# Fitting a minibinder to a dehydratase surface

The surface this binder covers on 3-hydroxyacyl-ACP dehydratase from Flavobacteriaceae has two main features. One is a stretch of beta strand whose backbone is open to hydrogen bonding. The other is a largely nonpolar patch formed by neighboring helices and loops.

Target sequence: MNLDNFYKIQSRKLVDESSLSVTLQLNDAHIIYTGHFPNHPVLPGVAMFQIIKELSEEHFNTTFFMQHVSRAKFLNLVDPFQNNVLVFQLVFQQEENTLKVKNSTTFANGVSVMQCSLVFRELC

Starting minibinder, 88 residues: DEEVYALAKILMAKIGSGGLEEVDAIEILKRAMKDYGEAFKKLKNMLKNASDEELDKRAKEFSKKYGKNKLLVRLYFSILRDLFKAQQ

The predicted pose of the binder on its target:
Amino acid sequence: MNLDNFYKIQSRKLVDESSLSVTLQLNDAHIIYTGHFPNHPVLPGVAMFQIIKELSEEHFNTTFFMQHVSRAKFLNLVDPFQNNVLVFQLVFQQEENTLKVKNSTTFANGVSVMQCSLVFRELC
Amino acid sequence: DEEVYALAKILMAKIGSGGLEEVDAIEILKRAMKDYGEAFKKLKNMLKNASDEELDKRAKEFSKKYGKNKLLVRLYFSILRDLFKAQQ
């Protein structure tokens, strides 16, 4: 499963050896918003988990599967026609074939959108 | 299949739309196994080893039955498949 043409990365910044800040722009014309929800487009929370997976796969140049989702809190809804730029602040902890990711996602102005912890495992 | 898809709908709501309440997927799945027994086992068996083609087919069926966005359902099924593979 991939989210074709869902977002465009504007920048990546290594904050430190285990932290990455990614600024991306959502494609507000994506077909997923036609059904979620008619006349009230909202970025689905599960799509944010998929974005974090894709950002992590690109950063580590490997394929993961999602082993766990924890402490996920959705603090603000994202209407991509009003706010289509998101900042994902990712903190990684790598152990053998397991990657732990702590995510804090904000709008460009720093207002919090979502927080979660994910665990990925490398596909063998 | 009807009770299995009803459970899938419940799990999708719990994992992907927690609001201010924290979501823990392992706890959600443990609770679902306790509360829904046979339906949970059927759902797990349906998704855990499903190919991408099988997930596409089942997402289309679910979307038609419940009037849900097919791409969104397919994404949820991919995540559930991954989570079920991670369980012992």
């Amino acid at each position: 499963m991939n989210l074709d043409n869902f977002y465009k990365i504007q920048s990546r910044k290594l904050v430190d050896e285990s932290s990455l800040s990614v600024t991306l722009q959502l494609n507000d014309a994506h077909i997923i918003y036609t059904g979620h929800f008619p006349n009230h487009p909202v970025l689905p929370g599960v799509a944010m988990f998929q974005i974090i997976k894709e950002l992590s796969e690109e950063h580590f140049n490997t394929t993961f599967f999602m082993q766990h989702v924890s402490r996920a809190k959705f603090l603000n809804l994202v209407d991509p026609f009003q706010n289509n730029v998101l900042v994902f602040q990712l903190v990684f902890q790598q152990e053998e074939n397991t990657l732990k990711v702590k995510n804090s996602t904000t709008f460009a102005n720093g207002v919090s959108v979502m927080q979660c912890s994910l665990v990925f495992r490398e596909l063998c | 299949d009807e009770e299995v898809y009803a459970l899938a709908k419940i799990l999708m709501a719990k994992i992907g739309s927690g609001g201010l309440e924290e979501v823990d997927a392992i706890e959600i799945l443990k609770r679902a196994m306790k509360d829904y027994g046979e339906a949970f086992k059927k759902l797990k068996n349906m998704l855990k080893n499903a190919s991408d083609e099988e997930l596409d087919k089942r997402a289309k069926e679910f979307s038609k039955k419940y009037g849900k966005n097919k791409l969104l359902v397919r994404l949820y099924f991919s995540i559930l498949r991954d989570l079920f593979k991670a369980q012992q």

Binder residues 19 to 26, a loop and the start of helix 2, follow the target strand from H68 to F74. The binder's helix 5 lies across target P44, V46 and A47 and reaches target F65 and M66.

All structures and outcomes here are computed predictions, judged at the interface, and none is measured. Each trial mutates the best binder so far, called the reference, and its mutations carry forward only if the variant improves on it.

## The strand-pairing loop and helix 5

Trial 1 combines L20K, E22Y and L83Y, which I read as a loss for predicted binding. Binder K20 still rests on target L75, and Y83 gains a backbone hydrogen bond with target M66. Binder Y22 bonds to the backbone of target R71 but leaves target K73, while binder V23 loses its own backbone bond to R71. Disturbed strand pairing may outweigh the new bonds.

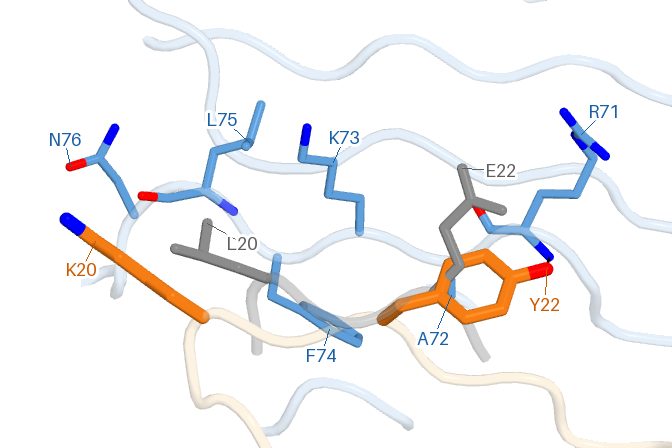
E22Y and L20K beside target R71 to N76, with old side chains in gray, new ones in orange and target residues in blue. Each close-up shows one of several predicted models, with close polar atoms joined by dashes; some don't hold up in repeat predictions, and the text doesn't count them.

Given S78Y and D82Q in trial 2, the binder is expected to bind far worse. In the reference, binder D82 sits against target F65 and M66 and hydrogen-bonds to the M66 backbone, while S78 only grazes target M1. The variant cannot be placed reliably, so losing the carboxylate and crowding by tyrosine are only possible causes.

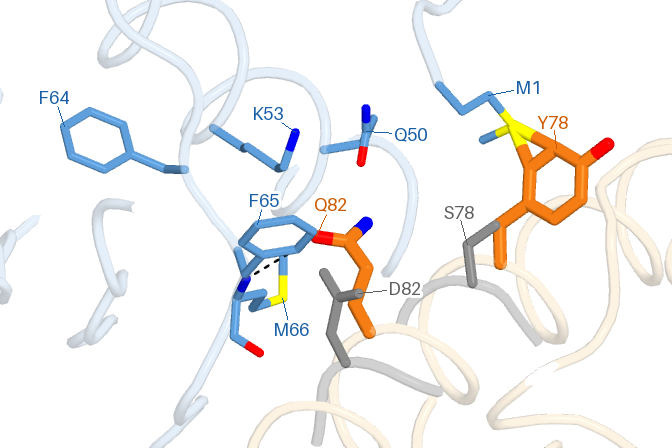
D82Q and S78Y with target M1, K53, F65 and M66.

Trial 3, with G16N, V23A and N69D, is predicted to leave a much poorer binder, whose position on the target is uncertain. Binder V23 normally pairs with the backbone of target R71 and A72, whereas G16 and N69 make only glancing contact. Valine favors an extended backbone more than alanine does, which may matter, but no mutation is tested alone.

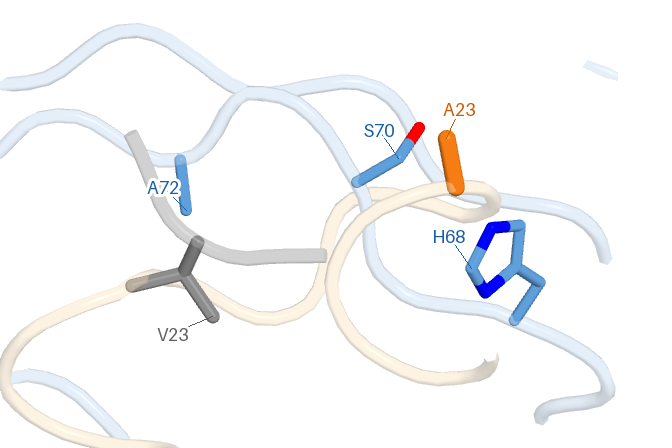
V23A, overlaid on the reference pose, near target H68, S70 and A72.

## Helix 2 and the contacts on either side

With A25S and I26Q in trial 4, the complex is predicted to form more readily. Binder S25 keeps alanine's packing and backbone bond with target V69, and its hydroxyl adds a hydrogen bond to that residue's backbone. Binder Q26 lies against target H68 as isoleucine did, and binder D24 now packs there too. Polar side chains plausibly suit this exposed strand, and both mutations enter the reference.

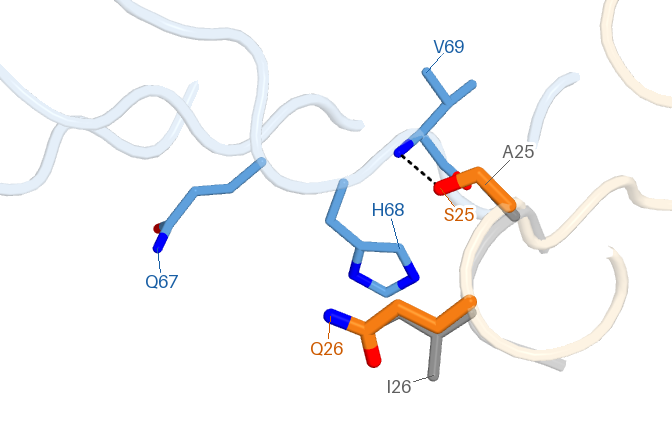
A25S and I26Q beside target Q67, H68 and V69.

In trial 5, G19M and L72N make predicted binding weaker. Binder M19 leans on target F74 but loses glycine's backbone bond to it, perhaps because that bond needs glycine's flexibility. Binder N72 still touches target H36 and P44, though with a polar amide in place of leucine. Elsewhere, binder I79 gains contact with target F49, and binder K85 leaves target F65.

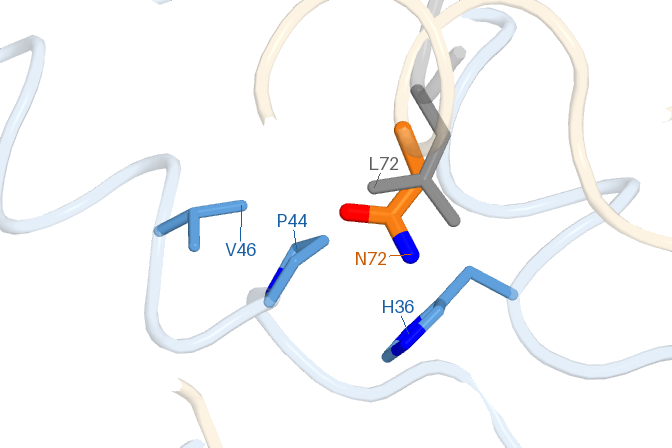
L72N with target H36, P44 and V46.

Following S25A and L71E in trial 6, modelled binding is reduced. The hydroxyl bond to target V69 disappears, and binder residue 71 shifts from target I32 to I31. Binder Q26 gains a bond to the backbone of target Q67, but binder G19 and D24 lose theirs to target F74 and H68. The serine may help hold the whole loop in place.

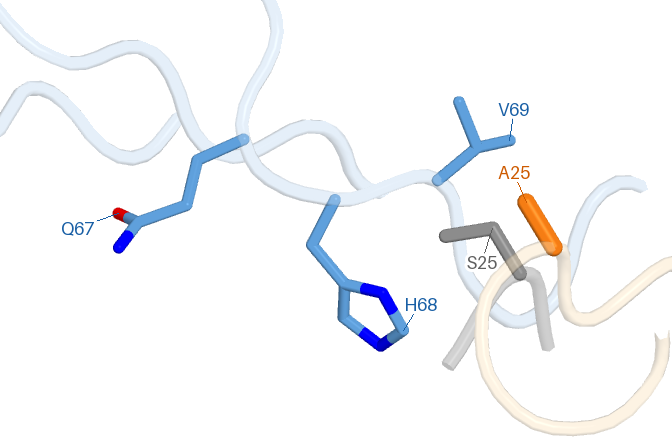
S25A next to target Q67, H68 and V69.

Trial 7 pairs S25A with Q26T, and the prediction is a large loss for binding. Binder T26 hydrogen-bonds to target H68, but binder D24 lets go of that histidine entirely. Binder A25 keeps only its backbone bond to target V69, and G19 again loses its bond to target F74. Both alanine variants fare worse, which supports a role for serine without isolating it.

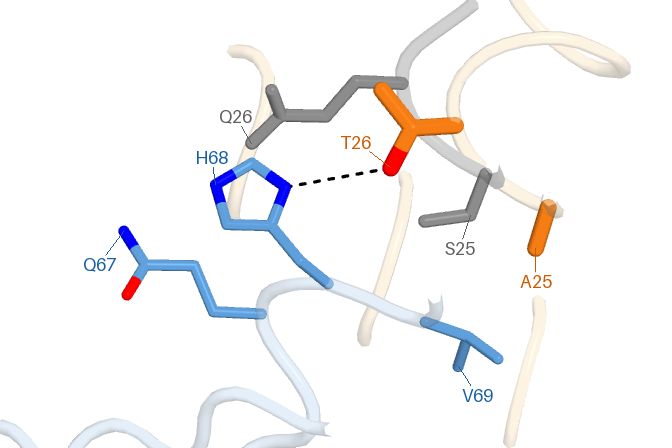
S25A and Q26T facing target Q67, H68 and V69.

## The loop's side chains and the end of helix 5

If the binder is given M12F and E21R, as in trial 8, it is expected to bind about the same, so the reference stands. Neither side chain at binder position 12 holds a steady contact, and position 21 only brushes target A72 before and after. That is probably why even a charge reversal is tolerated.

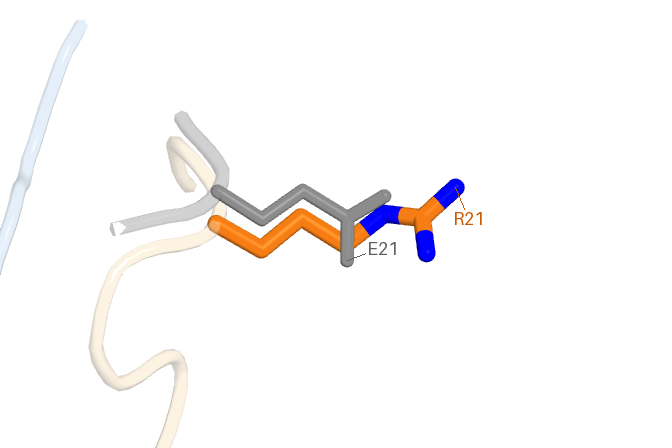
E21R, with no target residue close enough to be drawn.

In trial 9, D24F and A86N are predicted to yield a far poorer binder, with no dependable bound arrangement. In the reference, binder D24 packs against and hydrogen-bonds to target H68, and A86 touches target Q67. A phenyl ring cannot make that bond and needs more room, although A86N could also contribute.

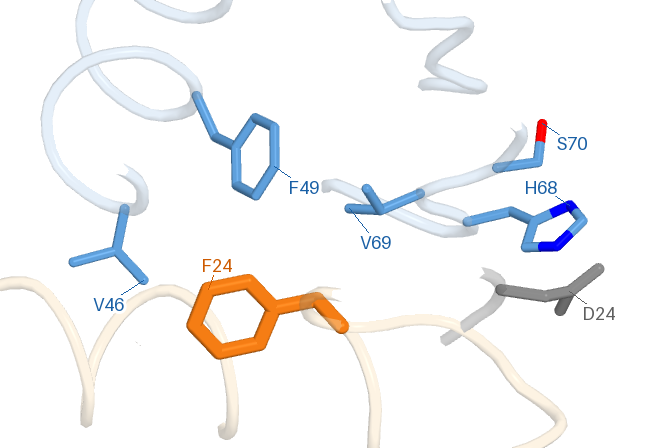
D24F, overlaid on the reference pose, with target V46, F49, H68, V69 and S70.

With E21Q, K85R and A86G in trial 10, the modelled complex forms more readily, and all three join the reference. The contacts do not explain the gain. Binder Q21 still skims target A72, R85 rests on target F65 as lysine did, and G86 has less contact with target Q67 than alanine had.

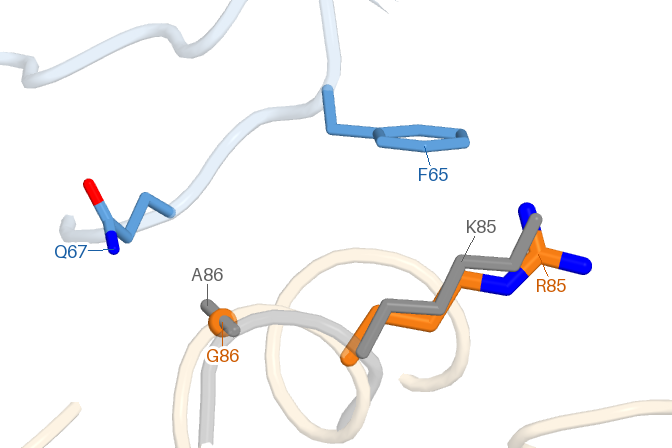
A86G and K85R beside target F65 and Q67.

## Helix 5 and the nonpolar patch

In trial 11, L72Q and L83R make computed binding much weaker, and the variant has no trustworthy placement. In the reference, binder L72 nestles among target I32, H36 and P44, while L83 lightly touches target M66 to V69. Replacing both leucines with polar side chains may cost hydrophobic packing at the interface or within the binder.

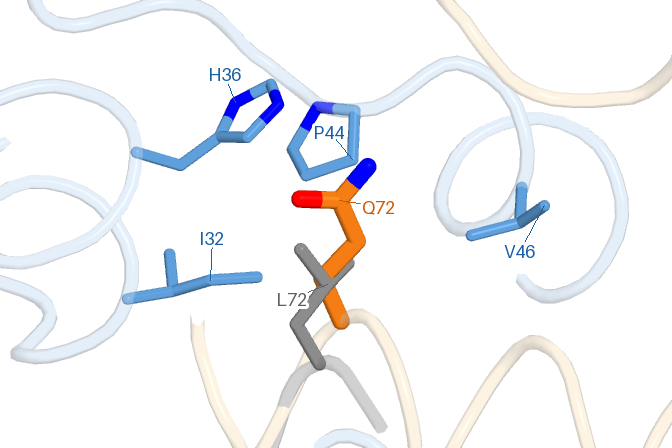
L72Q among target I32, H36, P44 and V46.

Following N69P and R85K in trial 12, predicted binding is essentially unaltered, and neither is kept. Binder P69 stays against target G35 but gives up asparagine's hydrogen bonds to the backbone of target I31 and I32, so those bonds seem dispensable here. At binder position 85, either long, basic side chain can lie on target F65.

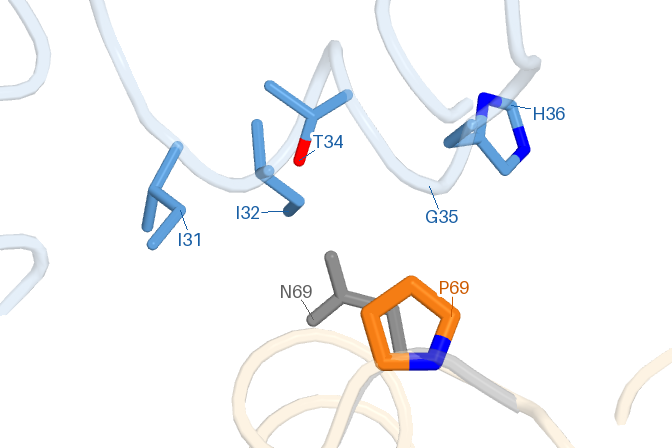
N69P near target I31, I32, T34, G35 and H36.

Trial 13 brings E22D and L75M, which I see as a loss for predicted binding. The shorter binder D22 keeps target K73 but no longer reaches target R71. Binder M75 retains leucine's contacts with target M1, V46, A47 and Q50 and adds target L3. Either the lost reach or methionine's greater flexibility could be responsible.

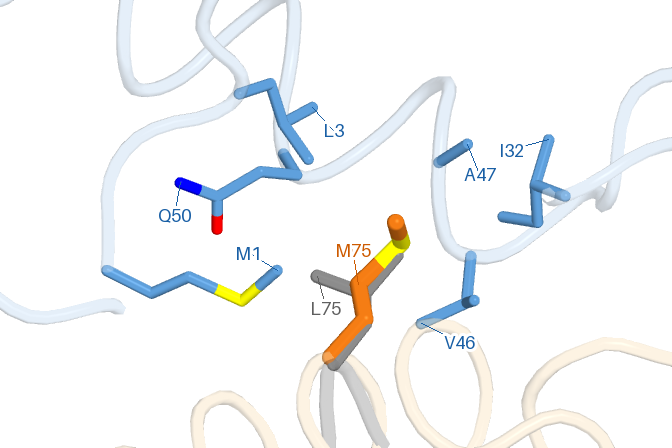
L75M with target M1, L3, V46, A47 and Q50.

Given D24E, N69T and L75K in trial 14, the binder is expected to bind far worse, and its new contacts cannot be trusted. Lysine would put a charge where binder L75 covers nonpolar target V46 and A47, a plausible penalty. The other mutations alter side chains that hydrogen-bond to target H68, I31 and I32, so the cost may be shared.

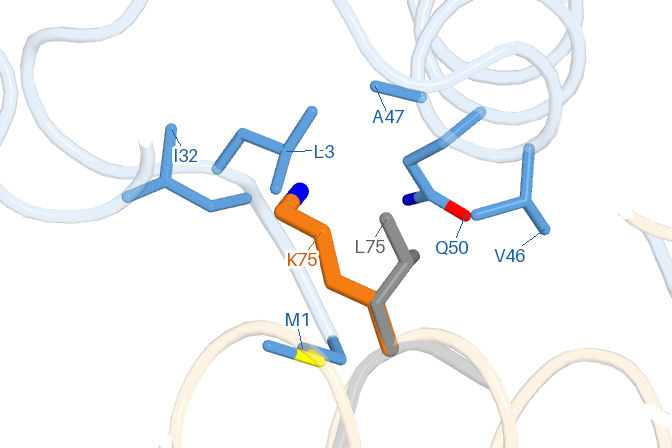
L75K, overlaid on the reference pose, with target M1, V46, A47 and Q50.

Against the reference, L72N and R74F in trial 15 are predicted to leave a poorer binder. Binder N72 keeps target P44 but loses target I32 and H36, while binder F74 touches target M1 as arginine did. Some contacts made by binder D24, N69 and S78 also slip. Every variant with a polar residue at binder position 72 has fared worse, suggesting a preference for leucine, though each carried another mutation.

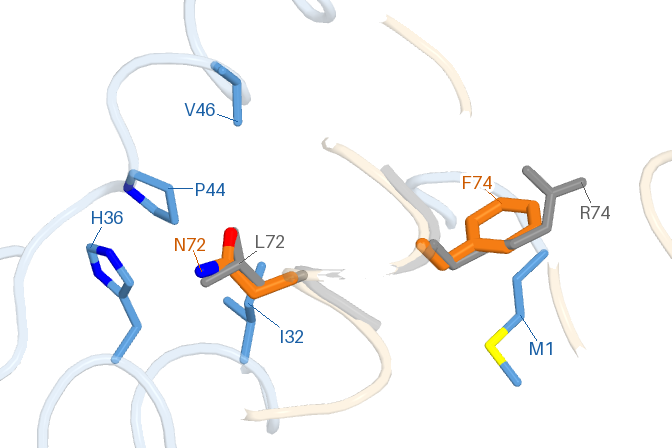
L72N and R74F with target M1, I32, H36 and P44.

With K70E and L71A in trial 16, the complex is predicted to form more readily, and both are kept. Binder E70 has no steady target contact, but A71 settles on target I32, where the reference leucine only skirted the surface. Binder I15 now reaches target V46, and binder D52 and L55 meet target M1, while binder L72 and L75 leave target P44 and M1, respectively. The smaller side chain may let the binder reseat itself, though the charge reversal could also help.

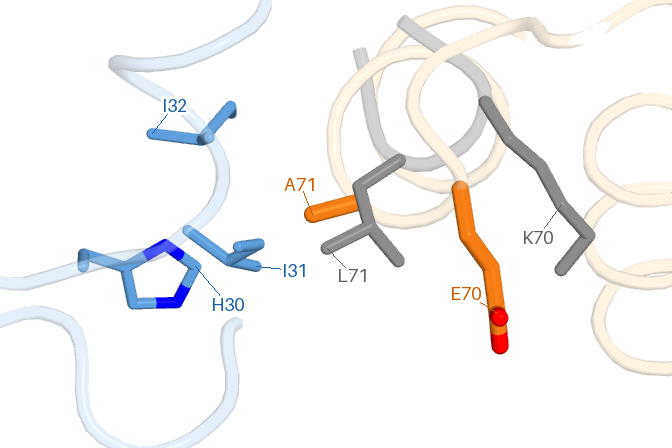
L71A and K70E beside target H30, I31 and I32.

## The whole interface

The best design overall comes from trial 16 and carries E21Q, A25S, I26Q, K70E, L71A, K85R and A86G. It is predicted to bind far better than the starting design, and its interface is modelled with confidence.

Final sequence: DEEVYALAKILMAKIGSGGLQEVDSQEILKRAMKDYGEAFKKLKNMLKNASDEELDKRAKEFSKKYGKNEALVRLYFSILRDLFRGQQ

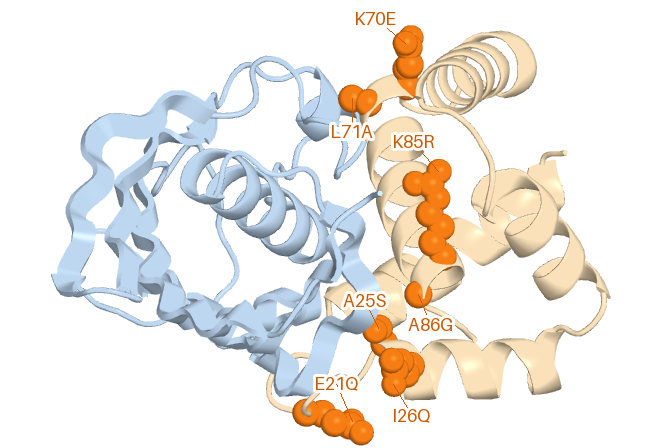
The final complex, with the target in pale blue, the binder in pale orange and side chains that differ from the start as orange spheres.

Along the target strand, the predictions favor backbone pairing from binder G19, V23 and S25 to target F74, A72, R71 and V69. That appears to suit glycine at 19, a strand-friendly residue at 23 and a small hydroxyl at 25. Alongside them, binder E22 is long enough to reach target R71, and binder D24 and Q26 give target H68 polar partners.

Over the nonpolar patch, they favor leucines at binder positions 72 and 75, with binder M12, I15, Y76 and I79 around target V46 and a small residue at 71 against target I32. Farther along helix 5, binder D82 bonds to the backbone of target M66 and forms a salt bridge with target K53, while arginine or lysine at 85 covers target F65.

Because the mutations came in groups, these preferences remain inferences. The predictions argue against polar or charged replacements for binder L72 and L75, against giving up the aspartates at 24 and 82, and against side chains that gain a contact at the expense of strand pairing.